# Antibody substitutions against a molybdopterin synthase sulfur carrier subunit

The target was the molybdopterin synthase sulfur carrier subunit from Aeromicrobium: MTRIRLFAAARHSVGRAEFGLEELDLNDPTTVGAIIEALSGYAPGARRVLEGCSVLVDGERRSSGGRVEGAQTVDLLPPFAGG

The starting antibody Fv, numbered sequentially along its heavy (H:) and light (L:) chains: VH: QVQLVQSGAEVKKPGSSVKVSCKASGGSIRNYLYSWVRQAPGQGLEWMGGILLLLDQTNYAQKFQGRVTITADESTSTAYMELSSLRSEDTAVYYCARKDPLSDITGLDVWGQGTTVTVSS VL: QSVLTQPPSVSEAPRQRVTISCSGSSSNFEYSEVNWYQQLPGKAPKLLIYYNDKRLSGVSDRFSGSKSGTSASLAISGLQSEDEADYYCAATNIYNEGNVFGGGTQLTVL

Nothing was measured in a lab; every structure and outcome here was a computed prediction.

## H:Leu54 to Arg

For this binder, H:leucine 54 to arginine was predicted to be binding-neutral. Both side chains packed against target Leu56 from CDR-H2, with arginine's long carbon stem probably standing in for leucine. The starting design remained the baseline, the best design so far.

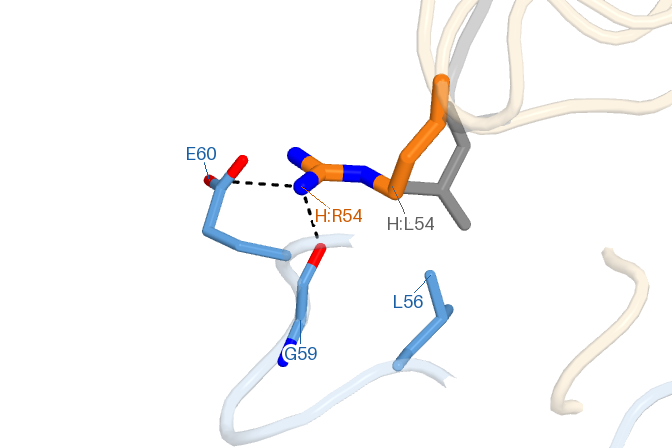
H:Leu54 to Arg beside target Leu56, with the old side chain gray, the new one orange and target residues blue. Throughout, dashed lines are the polar contacts of just the one model drawn; only those that persist from model to model count as bonds in the text.

## H:Asp100 to Ala, H:Leu102 to Phe

Next came H:aspartate 100 to alanine with H:leucine 102 to phenylalanine, both in CDR-H3. Predicted affinity worsened sharply. H:Asp100 had made no stable target contact, while H:Leu102 had rested on target Phe7 and Leu77. The mutant could not be placed reliably, and neither substitution could be blamed alone.

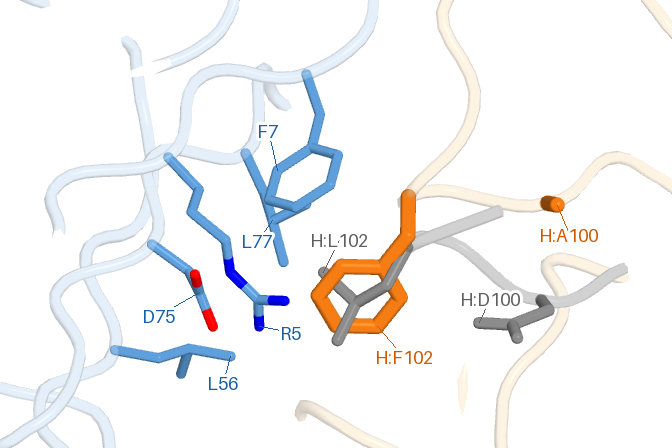
H:Leu102 to Phe and H:Asp100 to Ala, with target Phe7, Leu56 and Leu77.

## H:Leu33 to Tyr, H:Leu55 to Phe

With H:leucine 33 to tyrosine and H:leucine 55 to phenylalanine, the mutant was modelled to bind about as tightly as the baseline. In CDR-H1, H:Tyr33 kept target Phe80 and added Ala81. In CDR-H2, H:Phe55 kept leucine's packing on target Ser54 and Leu56 and its backbone hydrogen bond to Arg61, and also packed on Arg61, Leu77 and Phe80. The larger rings covered more surface without net benefit and were not kept.

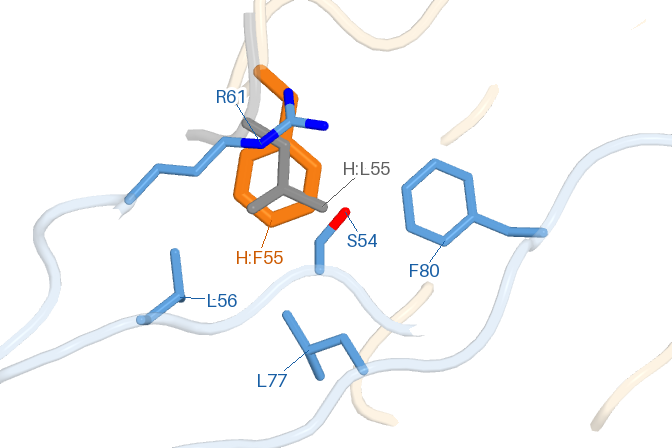
H:Leu55 to Phe among target Ser54, Leu56, Arg61, Leu77 and Phe80.

## H:Ser35 to Ala, H:Pro101 to Asn, L:Ser27 to Asn

Honestly, H:serine 35 to alanine, H:proline 101 to asparagine and L:serine 27 to asparagine looked like a wash in the prediction. H:35 lost a faint touch on target Gly82, H:101 still grazed Phe7 and Leu77, and L:27 stayed out of contact. New hydrogen bonds elsewhere, to the target backbone at Ala8 and Gly82, did not displace the baseline.

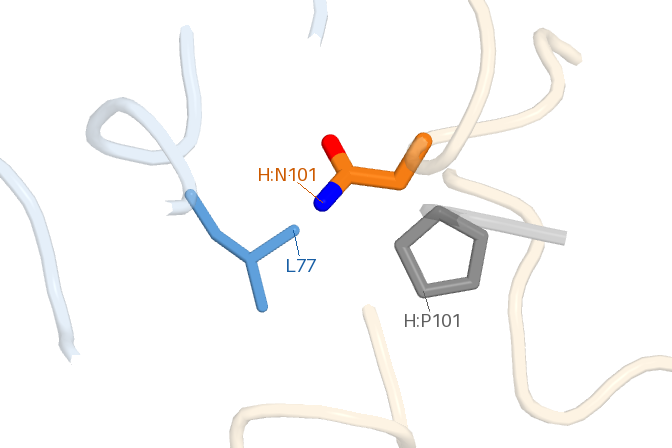
H:Pro101 to Asn near target Leu77.

## H:Leu33 to Lys, H:Asp104 to Leu, L:Ser27 to Thr

For predicted binding, H:leucine 33 to lysine, H:aspartate 104 to leucine and L:serine 27 to threonine were jointly neutral. H:Lys33 still packed on target Phe80, and L:27 remained uninvolved. CDR-H3 lost the salt bridge from H:Asp104 to target Arg11, but the pose shifted and L:Ile94 reached target Ala9 and His12, possibly compensating. The baseline stood.

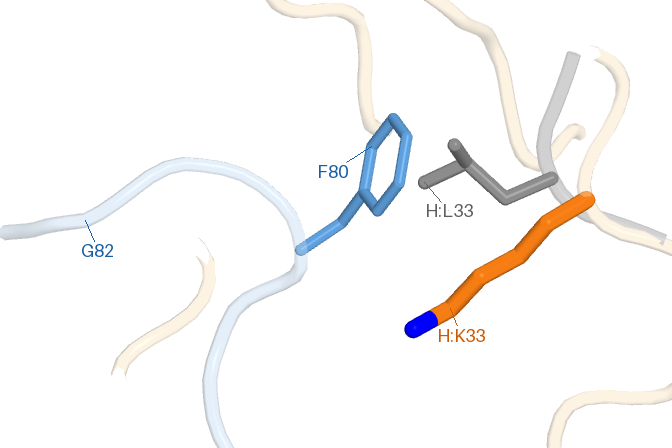
H:Leu33 to Lys beside target Phe80 and Gly82.

## H:Leu108 to Ile

H:leucine 108 to isoleucine made no real difference to predicted binding. This CDR-H3 residue went from no lasting contact to packing on the target's terminal Gly83. Glycine offers little greasy surface, which may explain why the contact earned nothing.

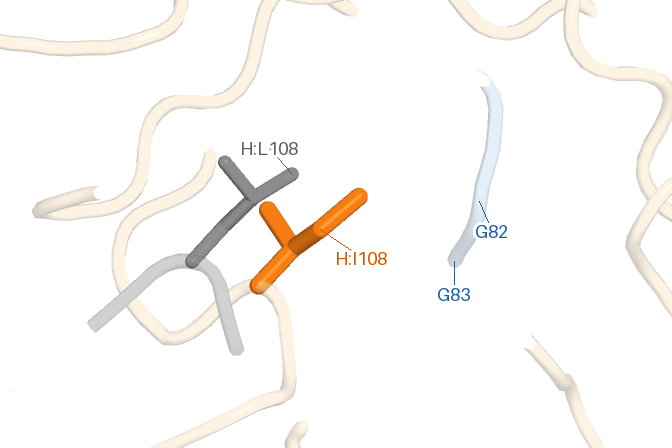
H:Leu108 to Ile beside target Gly82 and Gly83.

## H:Ile51 to Leu, L:Tyr31 to Phe, L:Tyr95 to Glu

The next mutant combined H:isoleucine 51 to leucine, L:tyrosine 31 to phenylalanine and L:tyrosine 95 to glutamate. Computed affinity was maintained. H:51 still only brushed target Phe80. In a shifted pose, CDR-L1's L:31 went from grazing target His12 to packing and backbone hydrogen bonding with it, and L:Glu33 paired with target Arg11. CDR-L3's L:95 lost target Pro79. Gains and losses apparently cancelled, leaving the baseline unchanged.

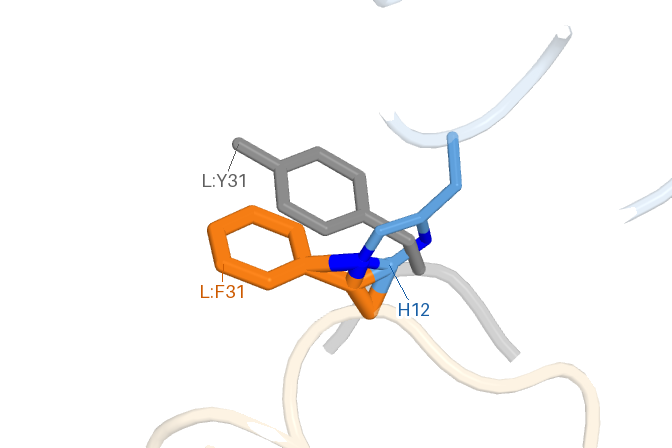
L:Tyr31 to Phe at target His12, with the old binder laid onto the new pose.

## H:Leu54 to Gly, L:Tyr51 to His

H:leucine 54 to glycine with L:tyrosine 51 to histidine gave a looser predicted binder than the baseline, with no dependable pose. Glycine removed the side chain that had covered target Leu56, a plausible cost. However, L:Tyr51 in CDR-L2 had lightly touched target Arg11 and His12, so either substitution could have mattered.

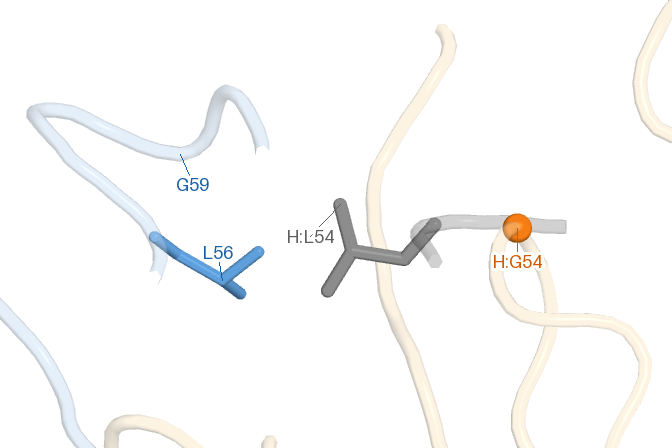
H:Leu54 to Gly near target Leu56 and Gly59.

## H:Leu55 to Tyr

The H:leucine 55 to tyrosine mutant looked like a big step backward in the model. Leucine had nestled against target Ser54 and Leu56, with a backbone hydrogen bond to Arg61. The mutant's pose was uncertain, but a bulky ring with a polar tip may have been hard to accommodate there.

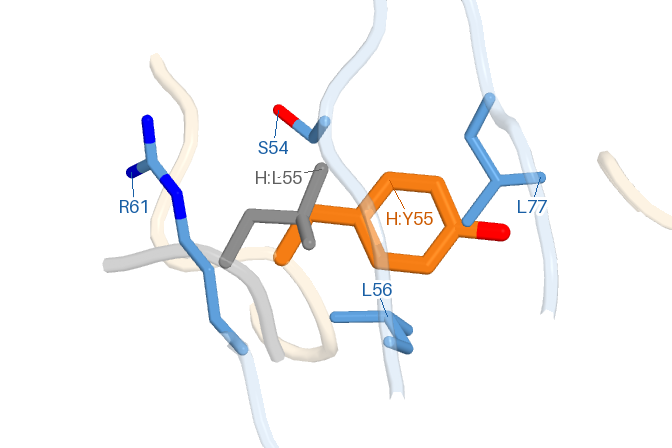
H:Leu55 to Tyr among target Ser54, Leu56, Arg61 and Leu77.

## H:Leu55 to Phe

On its own, H:leucine 55 to phenylalanine was detrimental to predicted binding, though less so than tyrosine. Again no trustworthy pose replaced leucine's contacts. The same ring had been tolerated alongside H:Tyr33, suggesting that its fit depended on the residues around target Phe80. Leucine stayed.

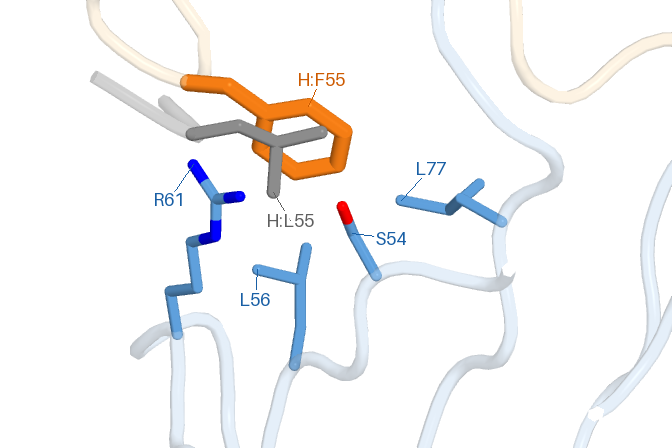
H:Leu55 to Phe among target Ser54, Leu56, Arg61 and Leu77.

## H:Gly50 to Asn, H:Leu54 to His

For this binder, H:glycine 50 to asparagine with H:leucine 54 to histidine was expected to hinder binding severely. H:Gly50 had just touched target Phe80, and H:Leu54 had packed on Leu56. An added side chain might have crowded Phe80, or histidine might have suited Leu56 poorly. Without a reliable pose, the cause stayed open.

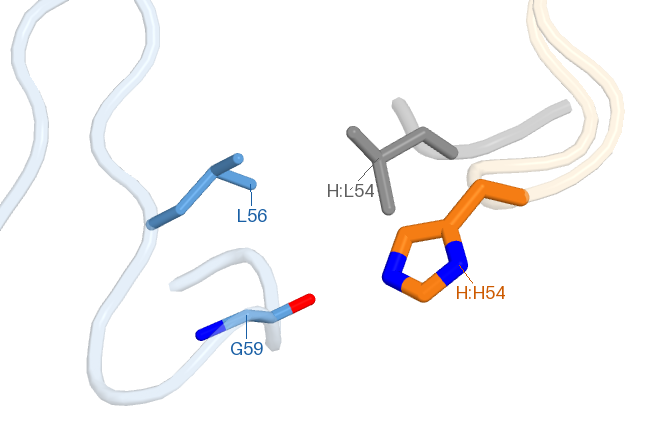
H:Leu54 to His near target Leu56, with the mutant laid onto the earlier design's pose.

## H:Lys99 to Met, H:Leu102 to Phe, L:Thr92 to Ile

Next were H:lysine 99 to methionine, H:leucine 102 to phenylalanine and L:threonine 92 to isoleucine. Predicted affinity improved, and this mutant became the baseline. H:Phe102 kept target Phe7 and Leu77 and added Leu56, a hydrophobic patch well suited to a ring. H:99 lost its slight contact with target Gly83, while L:Ile92 in CDR-L3 grazed Ala81 and Gly82. Elsewhere, H:Ser103 formed a backbone hydrogen bond with target Ala8, and CDR-L2 packed on Ala9 and His12.

No single substitution could claim the gain. Still, phenylalanine was evidently workable at H:102, so its earlier setback probably involved H:Ala100 or the absence of these partners.

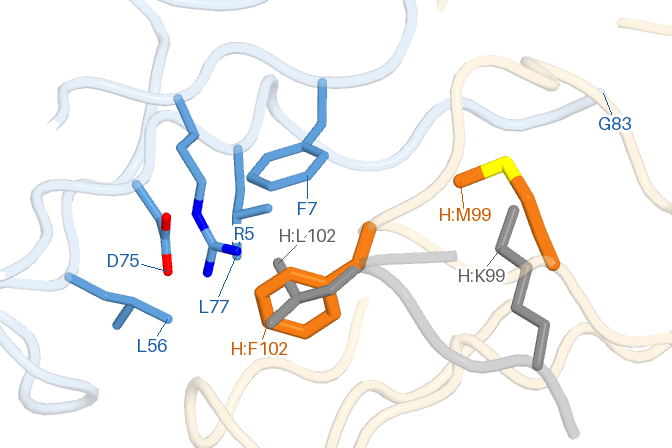
H:Leu102 to Phe and H:Lys99 to Met, with target Phe7, Leu56, Leu77 and Gly83.

## H:Asp100 to Glu, L:Asn93 to His

H:aspartate 100 to glutamate with L:asparagine 93 to histidine gave a tighter predicted binder than the baseline, and both were carried forward. H:100 kept its negative charge and still made no stable target contact. In CDR-L3, L:93 traded a light touch on target Pro79 for one on Gly82. These contacts did not explain the gain.

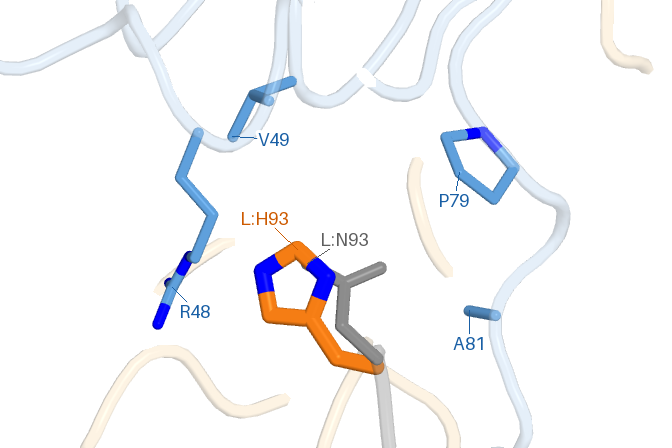
L:Asn93 to His near target Pro79 and Ala81.

## H:Leu54 to Tyr, H:Pro101 to Met, H:Phe102 to Arg

Together, H:leucine 54 to tyrosine, H:proline 101 to methionine and H:phenylalanine 102 to arginine looked like a major predicted setback. H:Tyr54 turned glancing contacts with target Leu56 and Leu77 into packing, and H:Met101 stayed peripheral. H:Arg102 kept target Phe7 and formed a salt bridge with Asp75, but lost both leucines and approached the like-charged Arg5. Putting a charge on that greasy patch was the likeliest cost, though it was not tested alone.

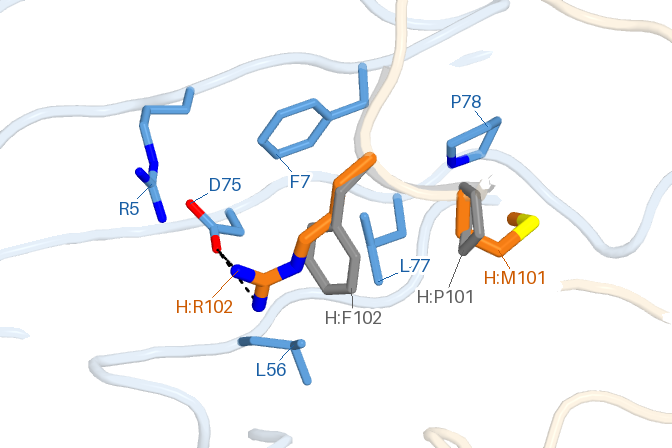
H:Phe102 to Arg and H:Pro101 to Met, with target Arg5, Phe7, Asp75 and Leu77.

## H:Pro101 to Val

For predicted binding, H:proline 101 to valine was beneficial, and it joined the baseline. Like proline, valine only skimmed target Phe7 and Leu77. Elsewhere, H:Leu54 regained packing on target Leu56, while H:Asp104 stopped packing on His12. The benefit was probably indirect, perhaps from letting CDR-H3 settle without proline's rigid ring.

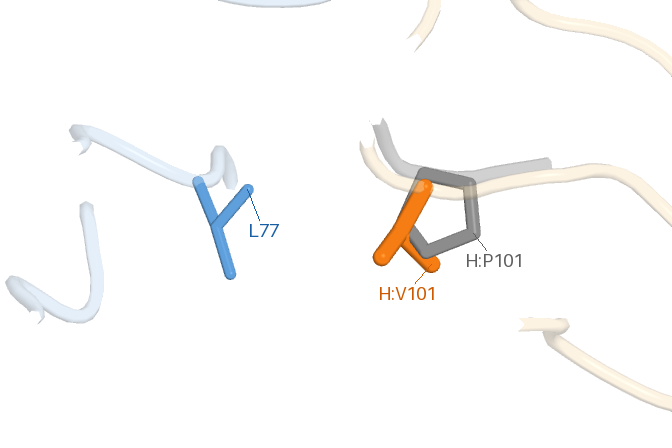
H:Pro101 to Val near target Leu77.

## H:Gly50 to Pro, H:Phe102 to Ile, L:Asn28 to Gln

H:glycine 50 to proline, H:phenylalanine 102 to isoleucine and L:asparagine 28 to glutamine were predicted to hinder binding greatly. H:Ile102 held only target Phe7, losing Leu56, Asp75 and Leu77. H:Pro50 brushed target Phe80 and Ala81, L:28 lost its faint contact with Arg48, and the pose shifted. Reduced coverage at H:102 and a constrained backbone at H:50 were both plausible causes.

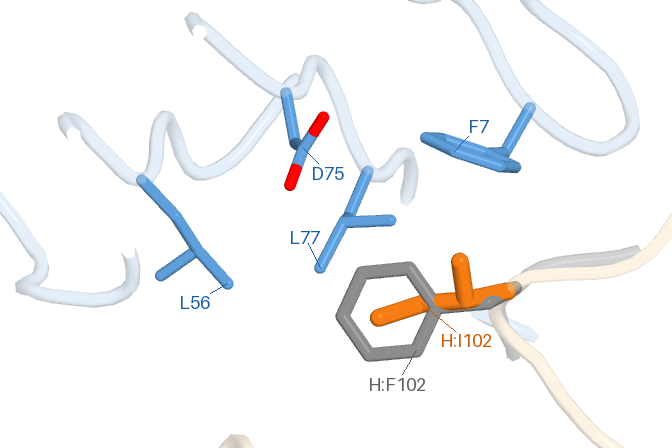
H:Phe102 to Ile beside target Phe7, Leu56, Asp75 and Leu77.

## The resulting design

The best design carried H:Met99, H:Glu100, H:Val101, H:Phe102, L:Ile92 and L:His93. It was predicted to bind far better than the start, with a confidently modelled interface.

Its sequences were: VH: QVQLVQSGAEVKKPGSSVKVSCKASGGSIRNYLYSWVRQAPGQGLEWMGGILLLLDQTNYAQKFQGRVTITADESTSTAYMELSSLRSEDTAVYYCARMEVFSDITGLDVWGQGTTVTVSS VL: QSVLTQPPSVSEAPRQRVTISCSGSSSNFEYSEVNWYQQLPGKAPKLLIYYNDKRLSGVSDRFSGSKSGTSASLAISGLQSEDEADYYCAAIHIYNEGNVFGGGTQLTVL

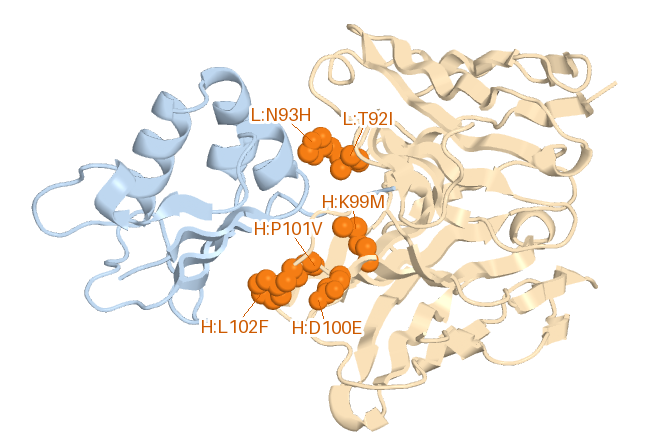
The whole final complex, with the target pale blue, the binder pale orange and side chains that differ from the start as orange spheres.

## What this target wanted

The predictions favored hydrophobic cover for target Phe7, Leu56 and Leu77: phenylalanine at H:102, valine beside it at H:101, and leucine at H:55. H:54 accepted leucine or arginine, both able to pack on target Leu56.

The target's Phe80-to-Gly83 tail was held by packing from H:Leu33, H:Trp47, H:Gln57, H:Asn59 and L:Ile94. Polar groups on H:Trp47, L:Asn35 and L:Tyr37, and the backbones of L:Ala91 and L:Ile92, hydrogen bonded to its backbone. L:Tyr51 and L:Lys54 covered target His12. H:Asp104 paired with target Arg11, although one mutant lost that salt bridge at no net predicted cost.

The predictions argued most directly against an aromatic ring introduced alone at H:55. They also disfavored combinations that replaced H:Gly50, removed the acid at H:100, put glycine, histidine or tyrosine at H:54, or put arginine or isoleucine at H:102, though none of those substitutions was isolated.